The starting design is a nanobody that sits against the strands of a halobacterial output domain-containing protein from Haloarcula.

Target: MMDNTTEHTGTVQNSETIKTAIKRVIANLEGCPASKLGTLSHCVNITNLNDIVSSNPTPDEKAQSVLFSYCGYEVVVYCDRTIEVTA

Starting nanobody: QVQLVESGGGSVQAGGSLRLSCAASGNTSSLILMGWFRQGPGKEREGVASISRRGGRTYYTDSVKGRFTISQDNAKNTIYLQMNSLKPEDTAMYFCAGATNYFGFSLKPEEFDYWGRGTQVTVSS

A model of the two together, with the target as the first chain:
């Protein structure tokens, strides 16, 4: 399948904010310092991100996510603190 | 602004197939998720299927899994809904919808920013 060929996965680490985690994952993909990335709150509601990763999901909530575009990537953040990124 | 135009609706016998199309125009680069909703007579609008524009991540409501397939052609800014093994309960006005970001569970209509006018699908016994 060539239509979704570049997928990357990260995890929000202990004591790391969701904002820091997203910037870290994208900065690694870009090969640049996180300070060179655009402002995340311009692309997504930070409160929604915090809500998703602060949840303690039940099985019927594990599909809950935030989907947005950032730095040209499609980013998905899941309740289980997983970050998926597609170029 | 984004405009969404559905096509491909019609009447078919139960067990038949239809393919819906939704062409997007305008500021389509802002869309991250597109999907299909439907509204039957006297019912509330419900989500049917969605697809993320870049990642191709799909979602289907339980009642259509295995029968309907959502797909996209991003070069044409178009999504499709292939509907097989149609049943009378699939009779509804089908709406295309688009979102610039998405928060929550399954398809929630309040999370979609743009809507088409709808195309009628009628499935007779």
């Amino acid at each position: 399948m060539m239509d979704n060929t570049t997928e990357h996965t990260g995890t929000v680490q202990n004591s790391e904010t969701i904002k820091t985690a997203i910037k870290r994952v994208i900065a690694n993909l870009e090969g640049c310092p996180a300070s060179k990335l655009g402002t995340l709150s311009h692309c997504v509601n930070i409160t929604n991100l915090n809500d998703i990763v602060s949840s303690n999901p039940t099985p019927d909530e594990k599909a809950q996510s935030v989907l947005f575009s950032y730095c040209g990537y499609e980013v998905v953040v899941y309740c289980d603190r997983t970050i998926e990124v597609t170029a | 602004q984004v405009q969404l135009v559905e096509s491909g609706g019609g009447s078919v016998q139960a067990g038949g197939s239809l393919r819906l199309s939704c062409a997007a125009s305008g500021n389509t680069s802002s869309l991250i998720l597109m999907g299909w909703f439907r509204q039957g007579p006297g019912k509330e609008r419900e989500g049917v299927a969605s697809i993320s524009r870049r990642g191709g991540r799909t979602y289907y409501t339980d009642s259509v899994k295995g029968r309907f397939t959502i797909s996209q052609d991003n070069a044409k800014n178009t999504i499709y809904l292939q509907m097989n093994s149609l049943k009378p309960e699939d009779t509804a006005m089908y709406f295309c919808a688009g979102a610039t970001n998405y928060f929550g569970f399954s398809l929630k209509p309040e999370e979609f920013d743009y809507w088409g006018r709808g195309t009628q699908v009628t499935v007779s016994s």

All structures and outcomes here are computed, with no experiment behind them. Numbering runs sequentially along each chain.

In the binder's CDR3 loop, Tyr102 and Gly104 pair backbone to backbone with target Leu67 and Ser65, while Phe103 rests against target Asn48, Ile52 and Val66. CDR1's Ile32 and Leu33 cover target Leu67. CDR2 surrounds target Glu74 with hydrogen bonds and a salt bridge. Each step modifies the parent, the best design so far.

## Step 1

What follows from swapping CDR3's tyrosine 102 to glutamate and phenylalanine 105 to leucine?

Prediction: A much weaker binder is expected, with no reliable pose. Position 102 lies beside target Leu67, a greasy neighbor that may disfavor a charge.

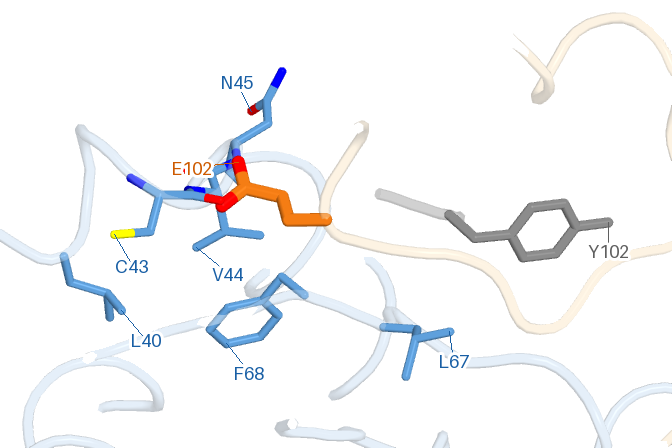
Tyrosine 102 to glutamate on the parent's pose, with the old side chain gray, the new orange, and target residues including Leu67 and Phe68 blue. Each close-up shows one of several predicted models, with close polar atoms joined by dashes; a bond that most other predictions lack is treated as absent in the text.

## Step 2

What about tyrosine 102 to aspartate with phenylalanine 103 to proline?

Prediction: The pair is far inferior by the score, and its placement is uncertain. Proline may distort the backbone pairing while giving up the ring that meets target Val66.

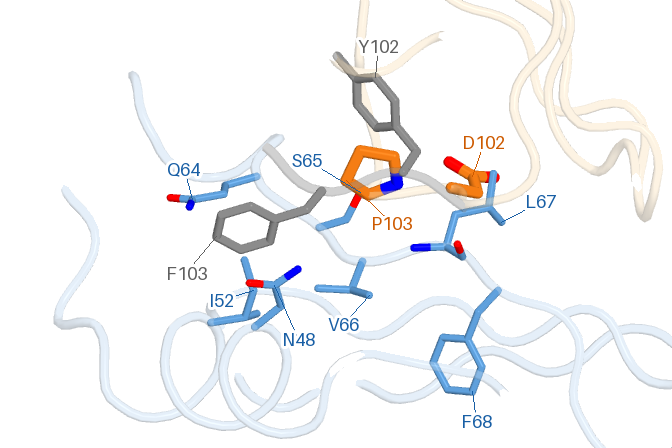
Asp102 and Pro103 on the parent's pose, near target Val66 and Leu67.

## Step 3

How does CDR3 take asparagine 101 to valine, phenylalanine 103 to tyrosine and phenylalanine 105 to histidine?

Prediction: This is expected to be a stronger binder and becomes the parent. Tyr103 trades target Ile52 for Val44 and hydrogen-bonds to the Asn45 backbone, presumably through its added hydroxyl. Val101 settles against target Phe68 and His105 against target Ala63 and Gln64, where their predecessors only grazed the surface. Any of the three may contribute.

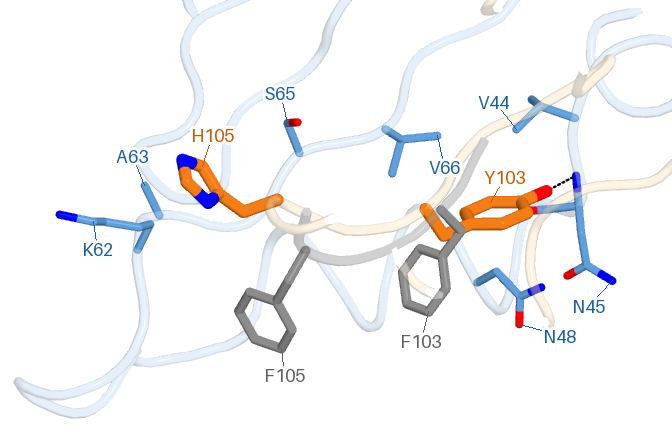
Tyr103 and His105 near target Asn45, Asn48 and Ala63.

## Step 4

What do leucine 33 to phenylalanine, serine 52 to tyrosine and arginine 54 to lysine do in CDR1 and CDR2?

Prediction: By the score, the result is far inferior. No dependable pose emerges. Binder Leu33 and Ser52 both touch target Leu67, and Ser52 hydrogen-bonds to target Glu74, so rings may crowd this spot.

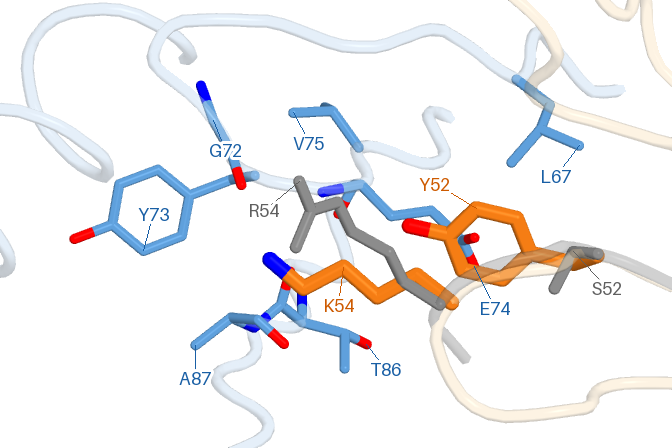
Lys54 and Tyr52 on the parent's pose, near target Leu67 and Glu74.

## Step 5

Where do valine 101 to alanine, glycine 104 to serine and histidine 105 to tryptophan lead?

Prediction: The variant is expected to be a weaker binder. The backbone bond to target Ser65 moves from position 104 to Trp105, Ala101 only brushes target Phe68, and binder Ile32 loses most of its packing. The loops appear to shift.

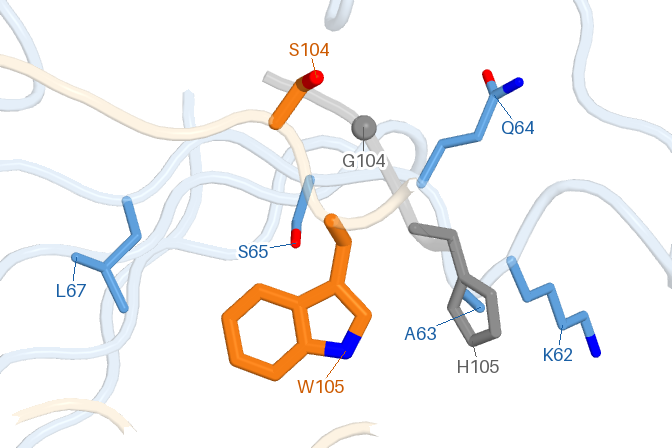
Trp105 and Ser104 near target Ser65 and Leu67.

## Step 6

How do isoleucine 32 to leucine, glycine 55 to lysine and tyrosine 102 to tryptophan fare, one in each CDR?

Prediction: They are far inferior by the score. The parent uses these positions to hold target Leu67 and Glu74, but without a trustworthy pose the cause stays open.

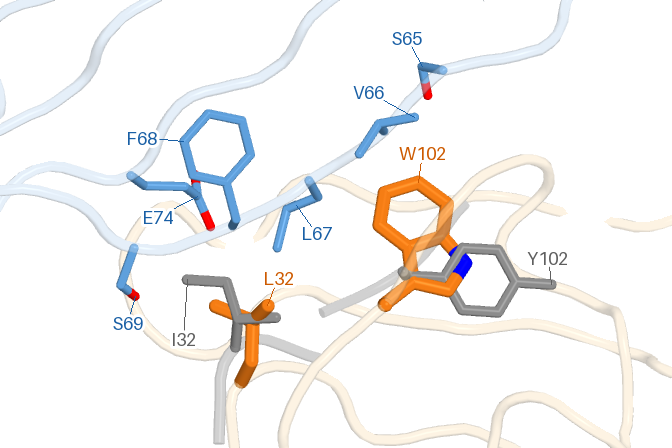
Leu32 and Trp102 near target Leu67, Phe68 and Ser69.

## Step 7

What if we swap leucine 33 to isoleucine and tyrosine 103 to tryptophan?

Prediction: Expect a much weaker binder, with no settled position. Tryptophan lacks the hydroxyl that likely reaches target Asn45, and may be too broad to lie among target Val44, Asn48 and Val66.

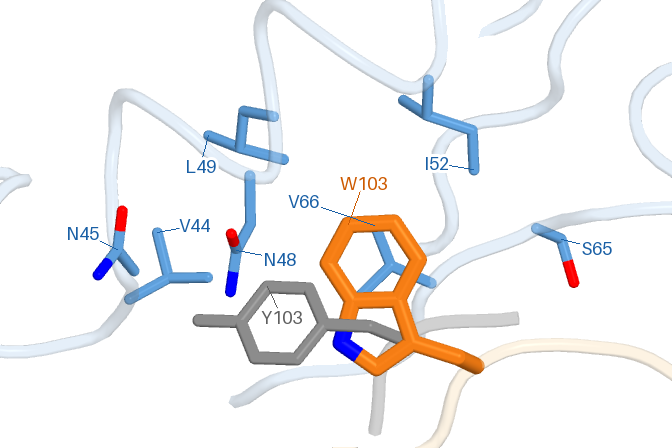
Tyrosine 103 to tryptophan near target Val44, Asn45 and Asn48.

## Step 8

How does CDR2 respond to arginine 53 to proline and glycine 55 to lysine?

Prediction: The design is far inferior by the score and cannot be placed reliably. The parent's Gly55 backbone bonds to target Glu74; adding rigid proline and removing flexible glycine may reshape that turn.

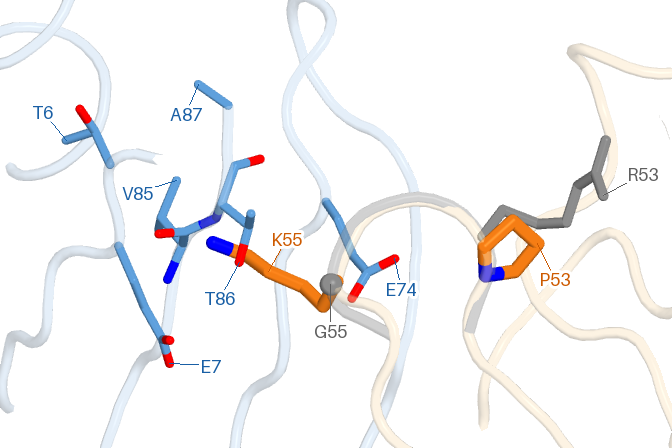
Lys55 and Pro53 on the parent's pose, near target Glu74 and Thr86.

## Step 9

What comes of swapping the binder's serine 52 to isoleucine, tyrosine 103 to histidine and glycine 104 to asparagine?

Prediction: A far weaker binder is expected, its pose unresolved. The swaps remove hydroxyls directed at target Glu74 and Asn45, and may also strain the pairing with target Ser65.

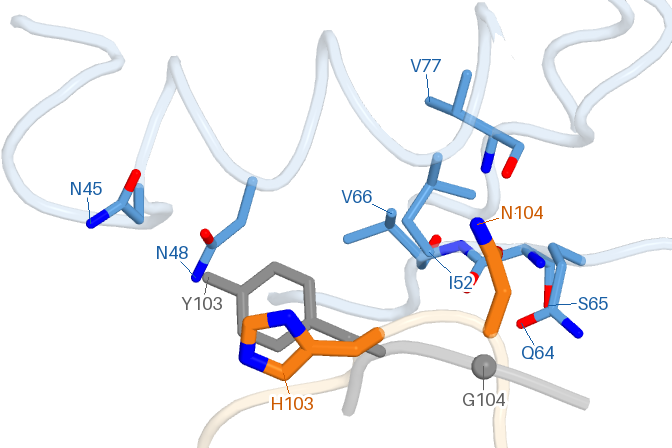
His103 and Asn104 on the parent's pose, near target Asn45 and Ser65.

## Step 10

What about arginine 54 to lysine in CDR2, with tyrosine 102 to leucine and glutamate 110 to serine in CDR3?

Prediction: Far superior by the score, this becomes the parent. Leu102 keeps the backbone bond to target Leu67 and now packs against it too, a plausible hydrophobic match. Lys54 preserves arginine's bonds to target Gly72 and Glu74, and position 110 still makes no lasting contact. Binder Tyr103 gains packing with target Asn45, while binder Ser52 and Val101 lose theirs. No swap can be credited alone.

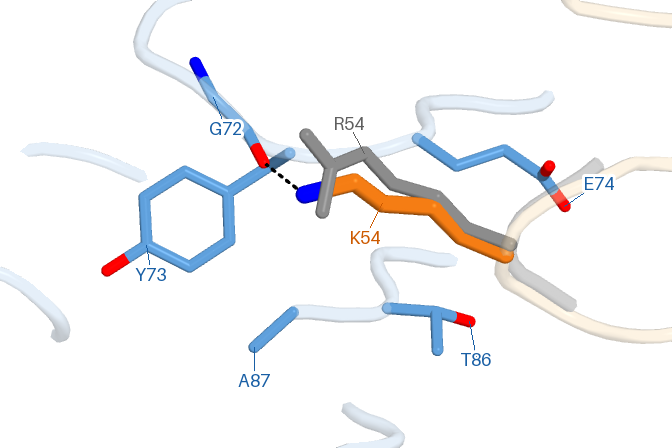
Arginine 54 to lysine near target Gly72 and Glu74.

## Step 11

How do tyrosine 103 to valine, glycine 104 to tyrosine and histidine 105 to asparagine compare?

Prediction: This is expected to be a much weaker binder. Pairing with target Ser65 survives, but little Val103 reaches only target Asn48, and CDR1 loses some packing. Position 103 probably needs more reach.

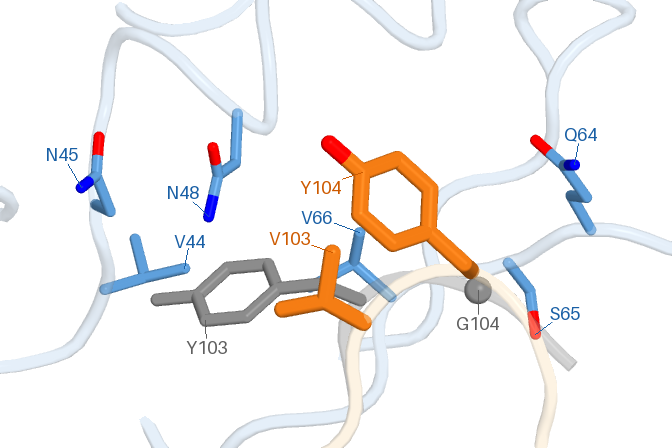
Val103 and Tyr104 near target Asn48, Ser65 and Val66.

## Step 12

And glycine 104 to asparagine with histidine 105 to alanine?

Prediction: By the score, the pair is far inferior. Both residues bond to the backbone of target Ser65 and Val101 regains target Phe68, but Leu102 stops packing against target Leu67. These contacts hardly explain so large a drop.

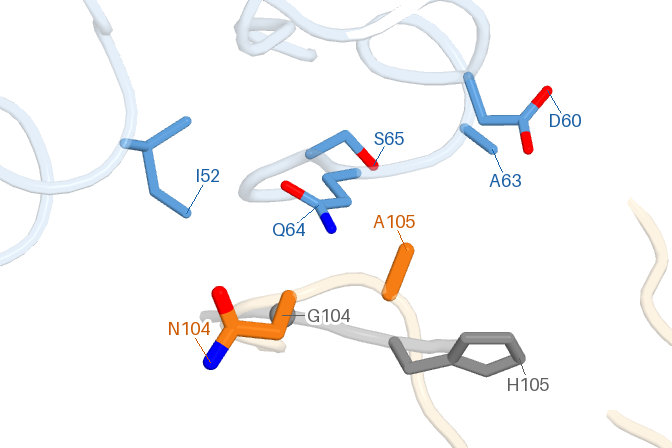
Ala105 and Asn104 near target Gln64 and Ser65.

## Step 13

What happens with the binder's isoleucine 32 to leucine, serine 52 to asparagine and glycine 104 to leucine?

Prediction: The expectation is a far weaker binder, lacking a clear pose. A side chain at 104 may hinder the close approach to target Ser65, though the other swaps could also matter.

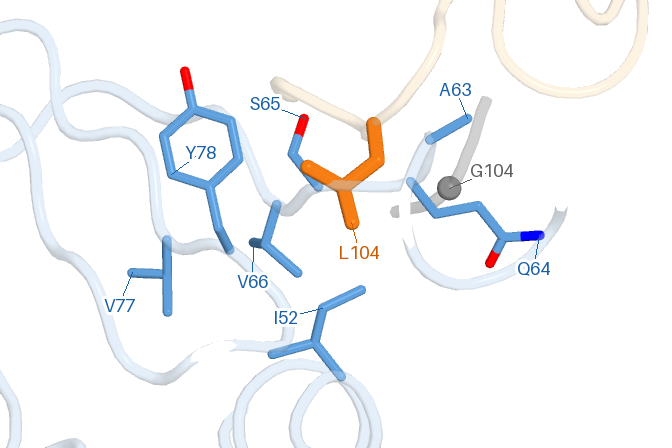
Glycine 104 to leucine on the parent's pose, near target Ser65 and Val66.

## Step 14

What is the effect of isoleucine 32 to arginine, arginine 57 to glycine and glycine 104 to aspartate?

Prediction: The trio is far inferior by the score, with no credible placement. Glycine cannot replace Arg57's salt bridges to target Glu74 and Glu84, and Arg32 would bring charge to greasy target Leu67 and Phe68.

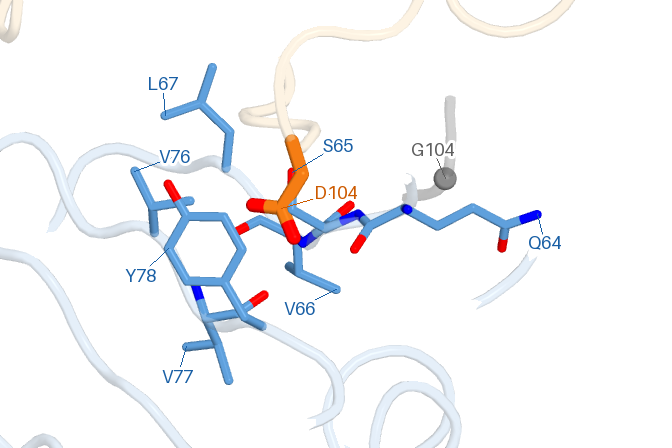
Glycine 104 to aspartate on the parent's pose, near target Ser65 and Val66.

## Step 15

How about isoleucine 32 to glutamate, leucine 102 to tyrosine and glycine 104 to asparagine?

Prediction: A much weaker binder is expected, and its pose is doubtful. Charging position 32 and reverting 102 probably both erode the hydrophobic cover over target Leu67.

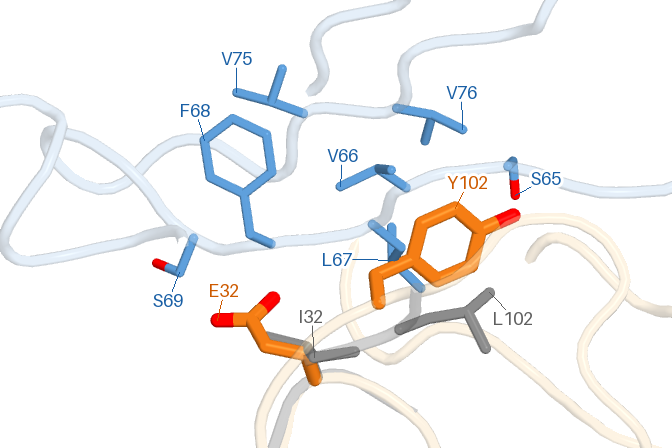
Tyr102 and Glu32 on the parent's pose, near target Leu67 and Phe68.

## Step 16

What do tyrosine 59 to serine in CDR2 and glutamate 111 to lysine in CDR3 bring?

Prediction: The variant is superior by the score and is kept. Neither position holds a steady target contact before or after, so contacts do not explain the gain.

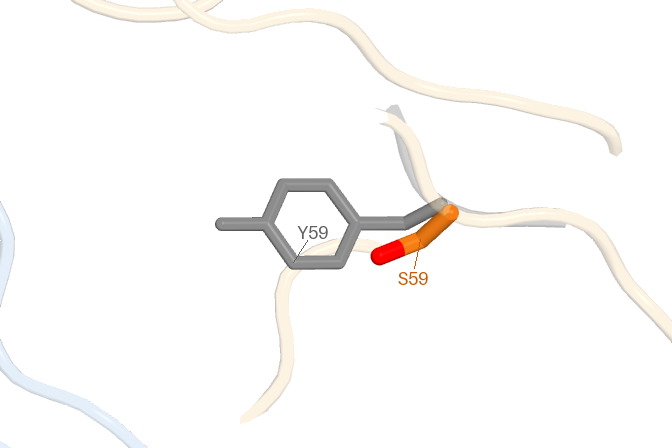
Tyrosine 59 to serine, with no target residue close enough to draw.

## What this target wants

The best design combines steps 3, 10 and 16 and is expected to be a much stronger binder than the start, with a confidently modelled interface.

Final nanobody: QVQLVESGGGSVQAGGSLRLSCAASGNTSSLILMGWFRQGPGKEREGVASISRKGGRTSYTDSVKGRFTISQDNAKNTIYLQMNSLKPEDTAMYFCAGATVLYGHSLKPSKFDYWGRGTQVTVSS

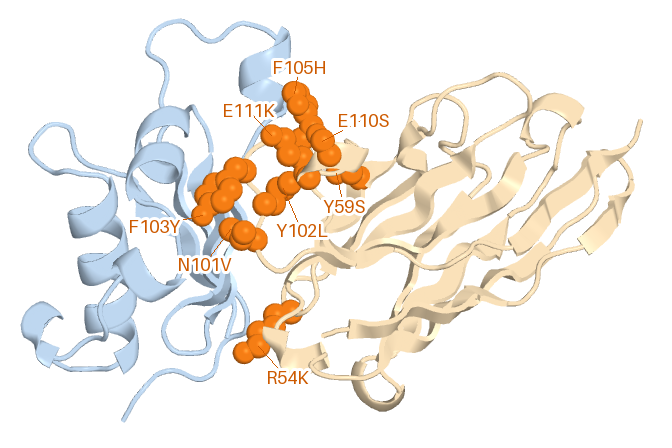
The final complex, with the target pale blue, the binder pale orange and side chains changed from the start as orange spheres.

The predictions favor aliphatic binder residues, Ile32, Leu33 and Leu102, around target Leu67. They favor Tyr103 reaching target Asn45, Gly104 pairing with target Ser65, and His105 meeting target Asp60, Ala63 and Gln64. In CDR2, small Ser52 and Gly55 with positive Lys54 and Arg57 suit the acidic patch around target Glu74.

They disfavor designs with charge at binder positions 32 or 102, bulk at 52 or 55, or a much smaller or larger residue at 103, and every variant replacing Gly104 is inferior by the score. Because the swaps always come in groups, each of these preferences remains an inference.